Student: Which surface of this YbjN domain-containing protein does the 74-residue minibinder cover?

Target: MARRSHPAALRIFEAVHAWLRSVRLPVRFGHESFLVTTDHAAVEITYDPYRDALVVHGMWPKEATVDTLERLTNFVDFWNVNRIQPIGYMLTGEDASLGVGCVVHLPDASQCSAEELGDAVDHYLAMVDIFFIEMEHFLPDVCGTTVDHHPYMLRLPTMPIIESPPR

Starting binder: MAELFEALARYLRERARLLEERRTPDGYVVRYVETPDGNHYILVISPSGRPKAIVKNVRREDLDVIEFMFRRDR

Predicted starting complex, target first:
């Protein structure tokens, strides 16, 4: 708390938490963050006190395979050219596994009301899901693992990913 | 698995012009670069020196949110 304190941080976290409870989304806590799972993503919601921004980032709960790598790269490139947000990106885990994430943010979050913060979270969670829905349309036969354990796994490629059957 | 990712990261280190670089306290390096064809990338390098993330078709202002994500990756 003291390392990341911003005068508005507690109020922002309280507003976001209240909104998450109001829509009955199960939430877990990460390091100064909320961890939620949507239909298509493991999501972390946090606050950047240096830029006064509410940050929502999602990770694809599957690992990219060699067979899908080029398509994923092309999708992320296409998405970033044609959309302002979320920003898509490719990343590697510590075991050289390959993943896809995306991120969106709300600037001037300390100046937003509790209602505005909730509306932003609602909208941004939908944007993250749409990103991964659109990405999966480019993957005709995805064979990978699904991790639905906890959004903090977005930062930890070593955490287990639960394998799902091929589509 | 990561062979194409590693090749792109190497290309960005060797052939792209560095426009801005930021470092996190935990040792991540976030590089905003321009390739000879005029495209803009962010390359994130882990504390061990290995490429961690690549973002293509970005603007300079995107550096703030990308840095924040890896500033917290501890």
């Amino acid at each position: 708390m003291a390392r990341r304190s911003h005068p508005a941080a507690l109020r922002i976290f309280e507003a976001v938490h209240a909104w998450l409870r109001s829509v009955r989304l199960p939430v877990r806590f990460g390091h100064e963050s909320f961890l939620v799972t949507t239909d298509h993503a493991a999501v972390e919601i946090t606050y950047d006190p240096y830029r006064d921004a509410l940050v929502v980032h999602g990770m694809w709960p599957k690992e990219a395979t060699v067979d899908t790598l080029e398509r994923l790269t092309n999708f992320v490139d296409f998405w970033n050219v044609n959309r302002i947000q979320p920003i898509g990106y490719m990343l590697t885990g510590e075991d050289a596994s390959l993943g896809v994430g995306c991120v969106v943010h709300l600037p001037d979050a300390s100046q937003c009301s509790a209602e505005e913060l909730g509306d932003a979270v609602d909208h941004y969670l939908a944007m993250v899901d749409i990103f991964f829905i659109e990405m999966e349309h480019f993957l005709p036969d995805v064979c990978g693992t699904t991790v639905d354990h906890h959004p903090y796994m977005l930062r930890l490629p070593t955490m287990p990913i639960i394998e799902s059957p091929p589509r | 698995m990561a062979e194409l990712f590693e090749a792109l990261a190497r290309y960005l280190r060797e052939r792209a012009r560095l426009l801005e670089e930021r470092r996190t306290p935990d040792g991540y390096v976030v590089r905003y670069v321009e390739t000879p064809d005029g495209n803009h990338y962010i390359l994130v390098i882990s504390p061990s020196g290995r490429p961690k993330a690549i973002v293509k078709n970005v603007r300079r202002e995107d550096l703030d949110v990308i840095e924040f994500m890896f500033r917290r990756d501890r």

Tutor: It covers a sheet's edge and face, plus neighbouring helix and loop residues. Binder strand 4 pairs with the backbone of target Met90 and Thr92, while binder helix 2 lies across target Thr46, Val55, Tyr89 and Val103. All structures and outcomes here are computed, not measured.

Student: Binder Lys56, in strand 4, salt-bridges target Asp77. What happens to binding with K56R?

Tutor: It is predicted to stay roughly unchanged, so the start remains the current lead. Arginine keeps the bridge and a backbone hydrogen bond to target Asn80, suggesting either positive residue serves.

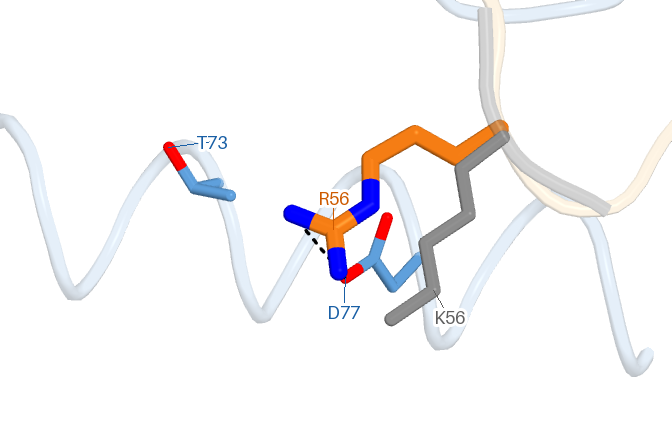
K56R beside target Thr73 and Asp77, with the old side chain gray, the new one orange and target residues blue. In every panel, a dashed line is a polar contact in that particular model; the discussion ignores those that don't recur across predictions.

Student: Next door, the binder's own Val55 rests on target Tyr89. After V55A, how well does it bind?

Tutor: Better, by prediction, making this the current lead. Alanine still touches Tyr89, and binder Val65 gains contact with target Val55. A smaller side chain may let the surfaces settle together.

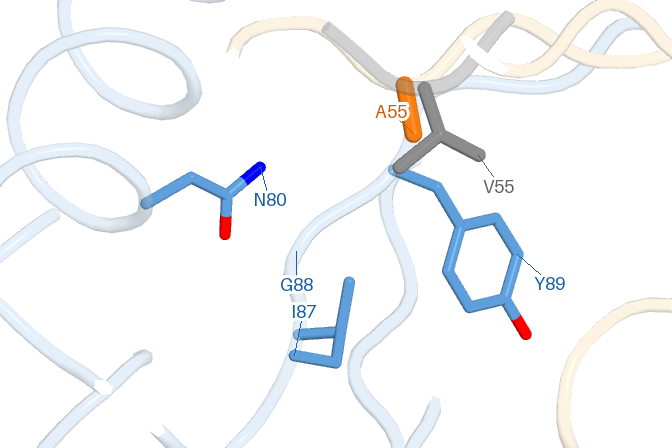
V55A with target Asn80, Ile87, Gly88 and Tyr89.

Student: Binder Asp62, in helix 2, touches target Ile87. What does D62Q do to affinity?

Tutor: It leaves predicted affinity about level and isn't kept. Glutamine retains that contact and hydrogen-bonds to the backbone of target Ile84, without evident benefit.

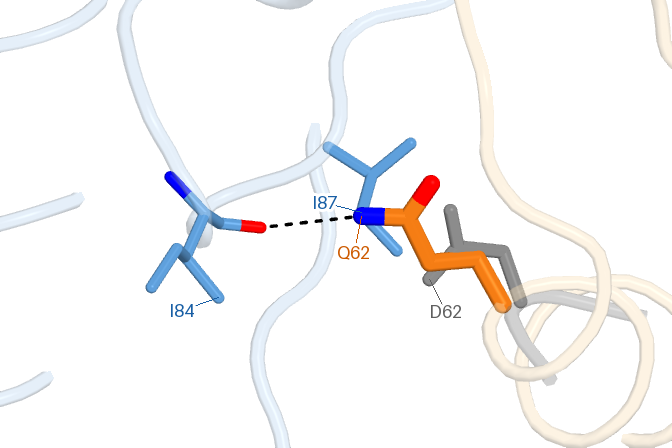
D62Q with target Ile84 and Ile87.

Student: Along that helix, binder Val65 meets target Val55 and Val103. Does V65I help, hurt or do neither?

Tutor: Neither, computationally, so valine stays. Isoleucine also reaches target Val104 and His105, but valine may already fill the space adequately.

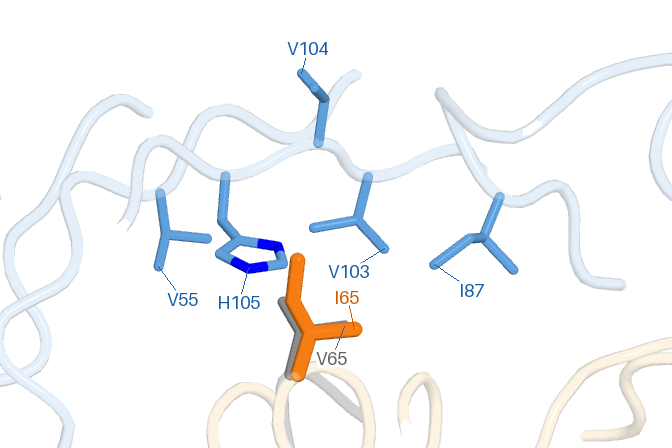
V65I among target Val55, Val103, Val104 and His105.

Student: Binder Tyr28, in strand 2, leans on target Pro157. Is Y28H predicted to bind more strongly?

Tutor: No, it appears comparable, and tyrosine stays. Histidine makes no lasting target contact, suggesting this one contributes little.

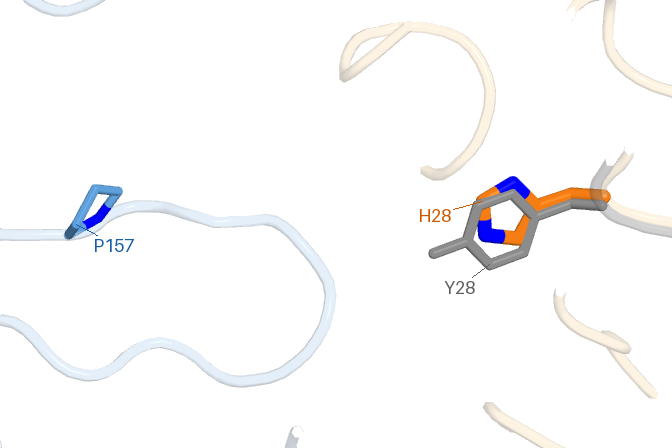
Y28H near target Pro157.

Student: Binder Phe68, in helix 2, covers target Thr46, Asp48 and Val55. Is F68R a good or bad idea?

Tutor: Neither; modelled binding holds steady, and the current lead stands. The binder sits differently, with arginine touching target Thr46, salt-bridging Glu44 and hydrogen-bonding to the His31 backbone. These polar contacts may offset the lost ring.

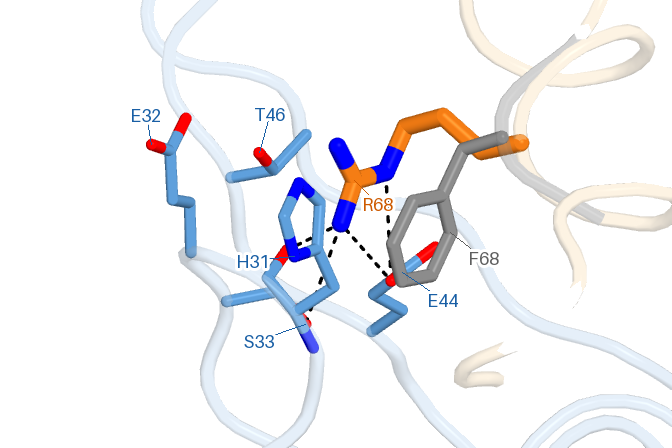
F68R with target His31, Glu44 and Thr46, the old binder laid onto the new pose.

Student: Binder Lys52, in strand 4, hydrogen-bonds to the backbone of target Thr92. What happens if we go with K52V?

Tutor: Predicted binding improves, and this becomes the current lead. The backbone pairing survives, although lysine's additional hydrogen bond goes, as does the bridge from binder Lys56 to target Asp77. Valine favors strands and may steady this one.

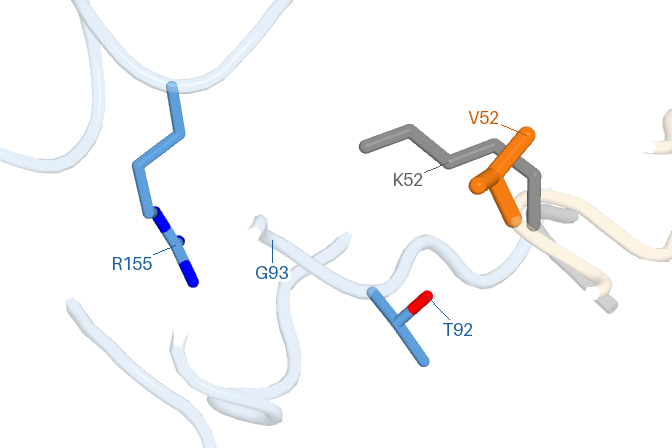
K52V with target Thr92, Gly93 and Arg155.

Student: Binder Phe70, in helix 2, only grazes target Leu91. How well does the design bind after F70N?

Tutor: Less well, the prediction says, so phenylalanine stays. Asparagine finds no regular partner, the binder shifts, and helix 2 loses some contacts with the target sheet. The ring may help position the helix.

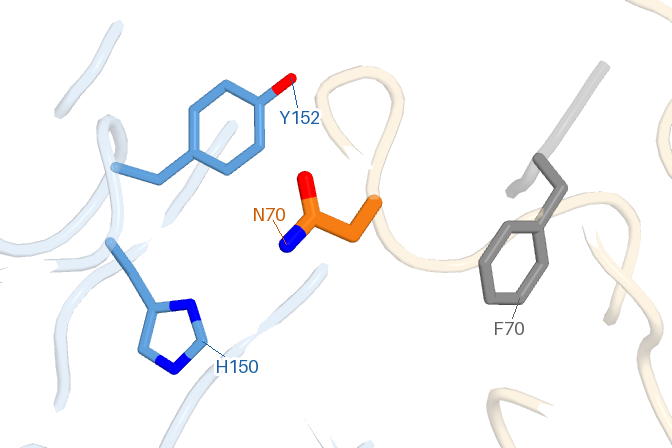
F70N with target His150 and Tyr152, the old binder laid onto the new pose.

Student: Binder Phe68 now lies against target Thr46, Tyr47, Asp48 and Val55. What does F68K do to affinity?

Tutor: It sharply reduces predicted affinity and is dropped. Lysine keeps only Asp48 and Val55, perhaps sacrificing packing without the compensating bonds arginine finds.

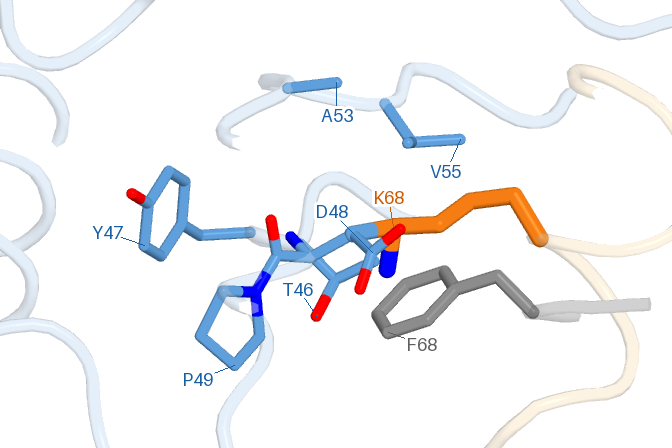
F68K with target Thr46, Tyr47, Asp48 and Val55.

Student: Binder Ala55 touches target Tyr89. How would you rate A55S?

Tutor: It hurts computed binding, so alanine stays. Serine keeps that contact and hydrogen-bonds to target Asn80 and the Gly88 backbone. Those bonds may not repay stripping water from its hydroxyl.

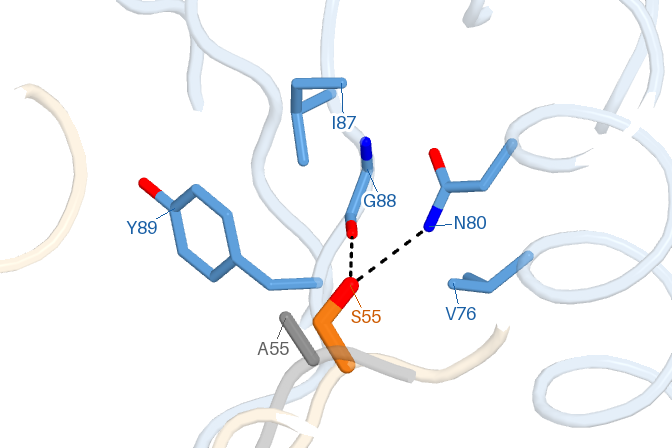
A55S with target Asn80, Gly88 and Tyr89.

Student: Binder Met69, in helix 2, nestles against target His57, Tyr89 and Val103. Is M69I expected to bind more strongly?

Tutor: Yes, it is predicted to, and it becomes the current lead. The partners are identical, so contacts don't explain the gain. Isoleucine may give up less flexibility on binding.

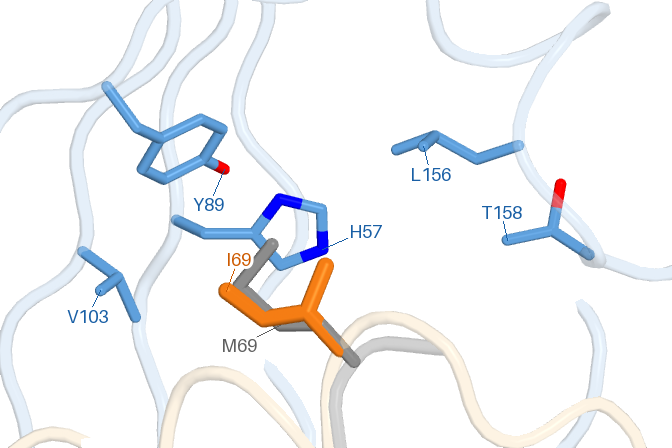
M69I among target His57, Tyr89 and Val103.

Student: Back to binder Asp62, against target Ile87. D62E: good idea or bad?

Tutor: Bad; predicted binding drops steeply, so aspartate stays. Glutamate still touches Ile87, while binder Val65 loses target Val55. Since the similarly sized glutamine is tolerated, charge at that longer reach may be responsible, though the contacts don't establish it.

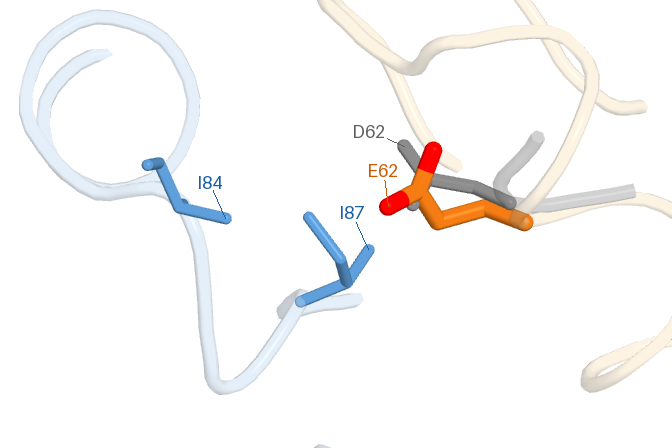
D62E with target Ile84 and Ile87.

Student: Binder Glu67, in helix 2, salt-bridges target Arg51. What happens with E67A?

Tutor: Very little in the prediction, and the edit isn't kept. Alanine loses the bridge, while binder Arg72 gains contacts with target Pro157 and Thr158. Either these compensate or the bridge may be worth little.

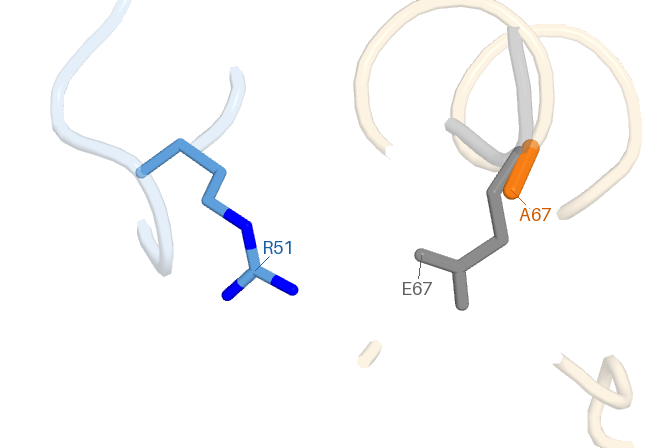
E67A near target Arg51.

Student: Binder loop residue Asn57 hydrogen-bonds to the backbone of target Asp77 and touches Asn80 and Val81. How is binding after N57L?

Tutor: It is expected to be weaker, so asparagine stays. Leucine holds none of these contacts, probably because this spot suits an amide that can hydrogen-bond.

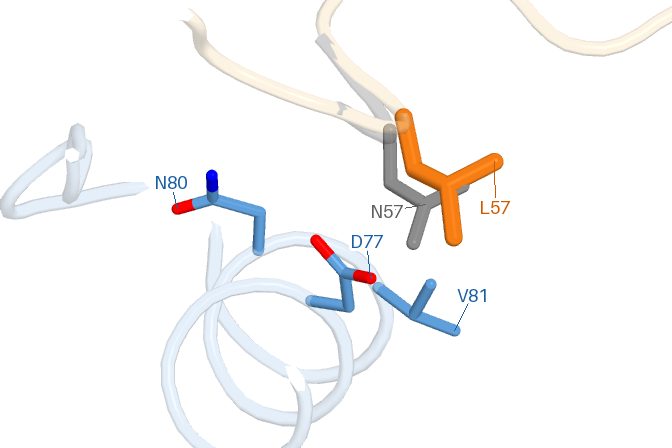
N57L with target Asp77, Asn80 and Val81.

Student: Binder Ala53, in strand 4, just brushes target Met90 and Leu91. What does A53M do to affinity?

Tutor: It raises predicted affinity, and this design becomes the current lead. Methionine lies against target Tyr89 and Leu91, probably covering hydrophobic surface beyond alanine's reach.

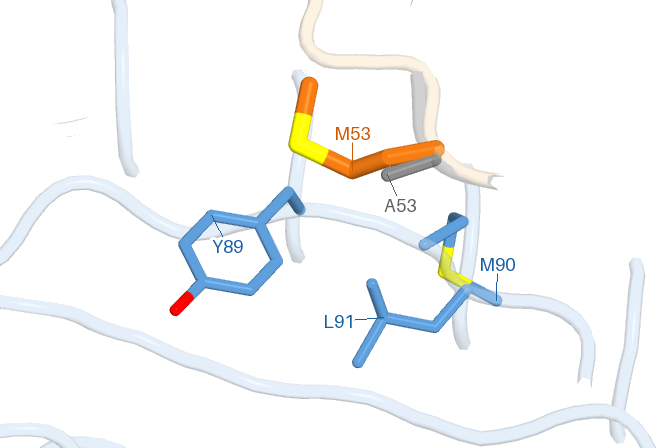
A53M with target Tyr89, Met90 and Leu91.

Student: Binder Phe68 still spans target Thr46, Tyr47, Asp48 and Val55. Is F68P helpful, harmful or neutral?

Tutor: Neutral, as modelled, and phenylalanine stays. Proline touches only Asp48 and usually strains helices. The contacts don't explain this tolerance, but the aromatic ring seems not to be essential.

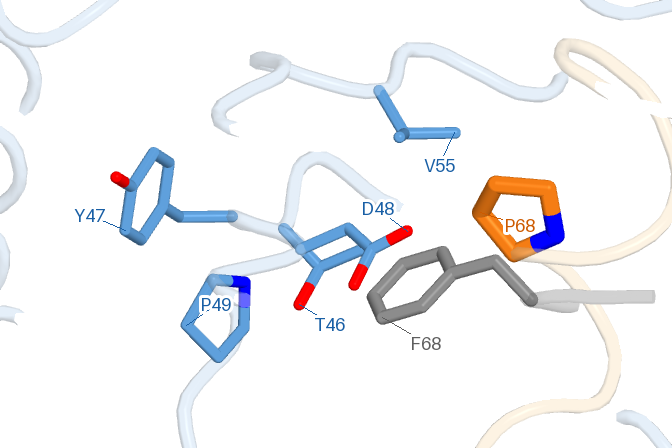
F68P with target Thr46, Tyr47, Asp48 and Val55.

Student: Binder Met53 sits on target Tyr89 and Leu91. Is M53E predicted to bind more strongly?

Tutor: No, it is predicted to bind far more weakly and is dropped. No reliable bound arrangement emerges, so its contacts are unknown. Burying a charge against those hydrophobic side chains is probably costly.

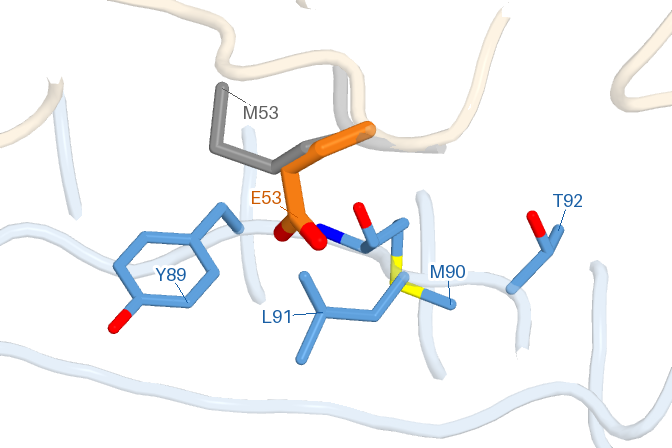
M53E laid onto the earlier design's pose, with target Tyr89, Met90, Leu91 and Thr92.

Student: Which design is best overall?

Tutor: The one carrying K52V/A53M/V55A/M69I. It is predicted to bind far better than the start, with a confidently modelled interface.

Final binder: MAELFEALARYLRERARLLEERRTPDGYVVRYVETPDGNHYILVISPSGRPVMIAKNVRREDLDVIEFIFRRDR

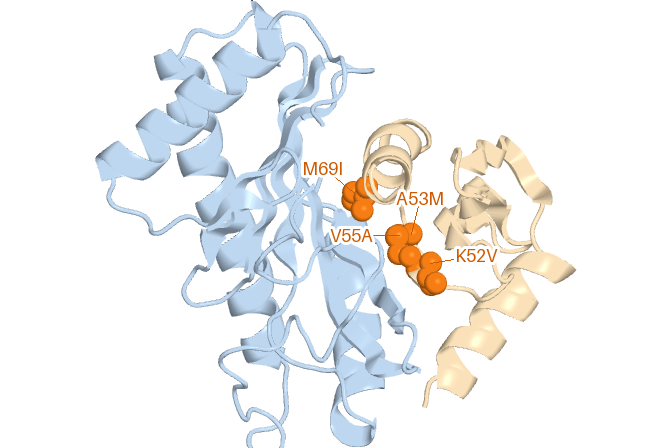
The final complex, with the target pale blue, the binder pale orange and the K52V/A53M/V55A/M69I side chains as orange spheres.

Student: So what does this target want from a binder?

Tutor: The predictions favor a strand paired with target Met90 and Thr92. On that binder strand, they prefer valine at 52, hydrophobic methionine at 53 against target Tyr89 and Leu91, and small, nonpolar alanine at 55. Just beyond, they favor binder Asn57 for its hydrogen bond to the target helix.

On binder helix 2, they favor isoleucine at 69 against target His57, Tyr89 and Val103, valine or isoleucine at 65, and keeping Phe70. The binder changes to avoid are glutamate at 53 or 62 and lysine at 68 above all, then serine at 55, leucine at 57 and asparagine at 70. Every predicted gain comes from a nonpolar replacement, and an extra hydrogen bond alone is no promise of improvement.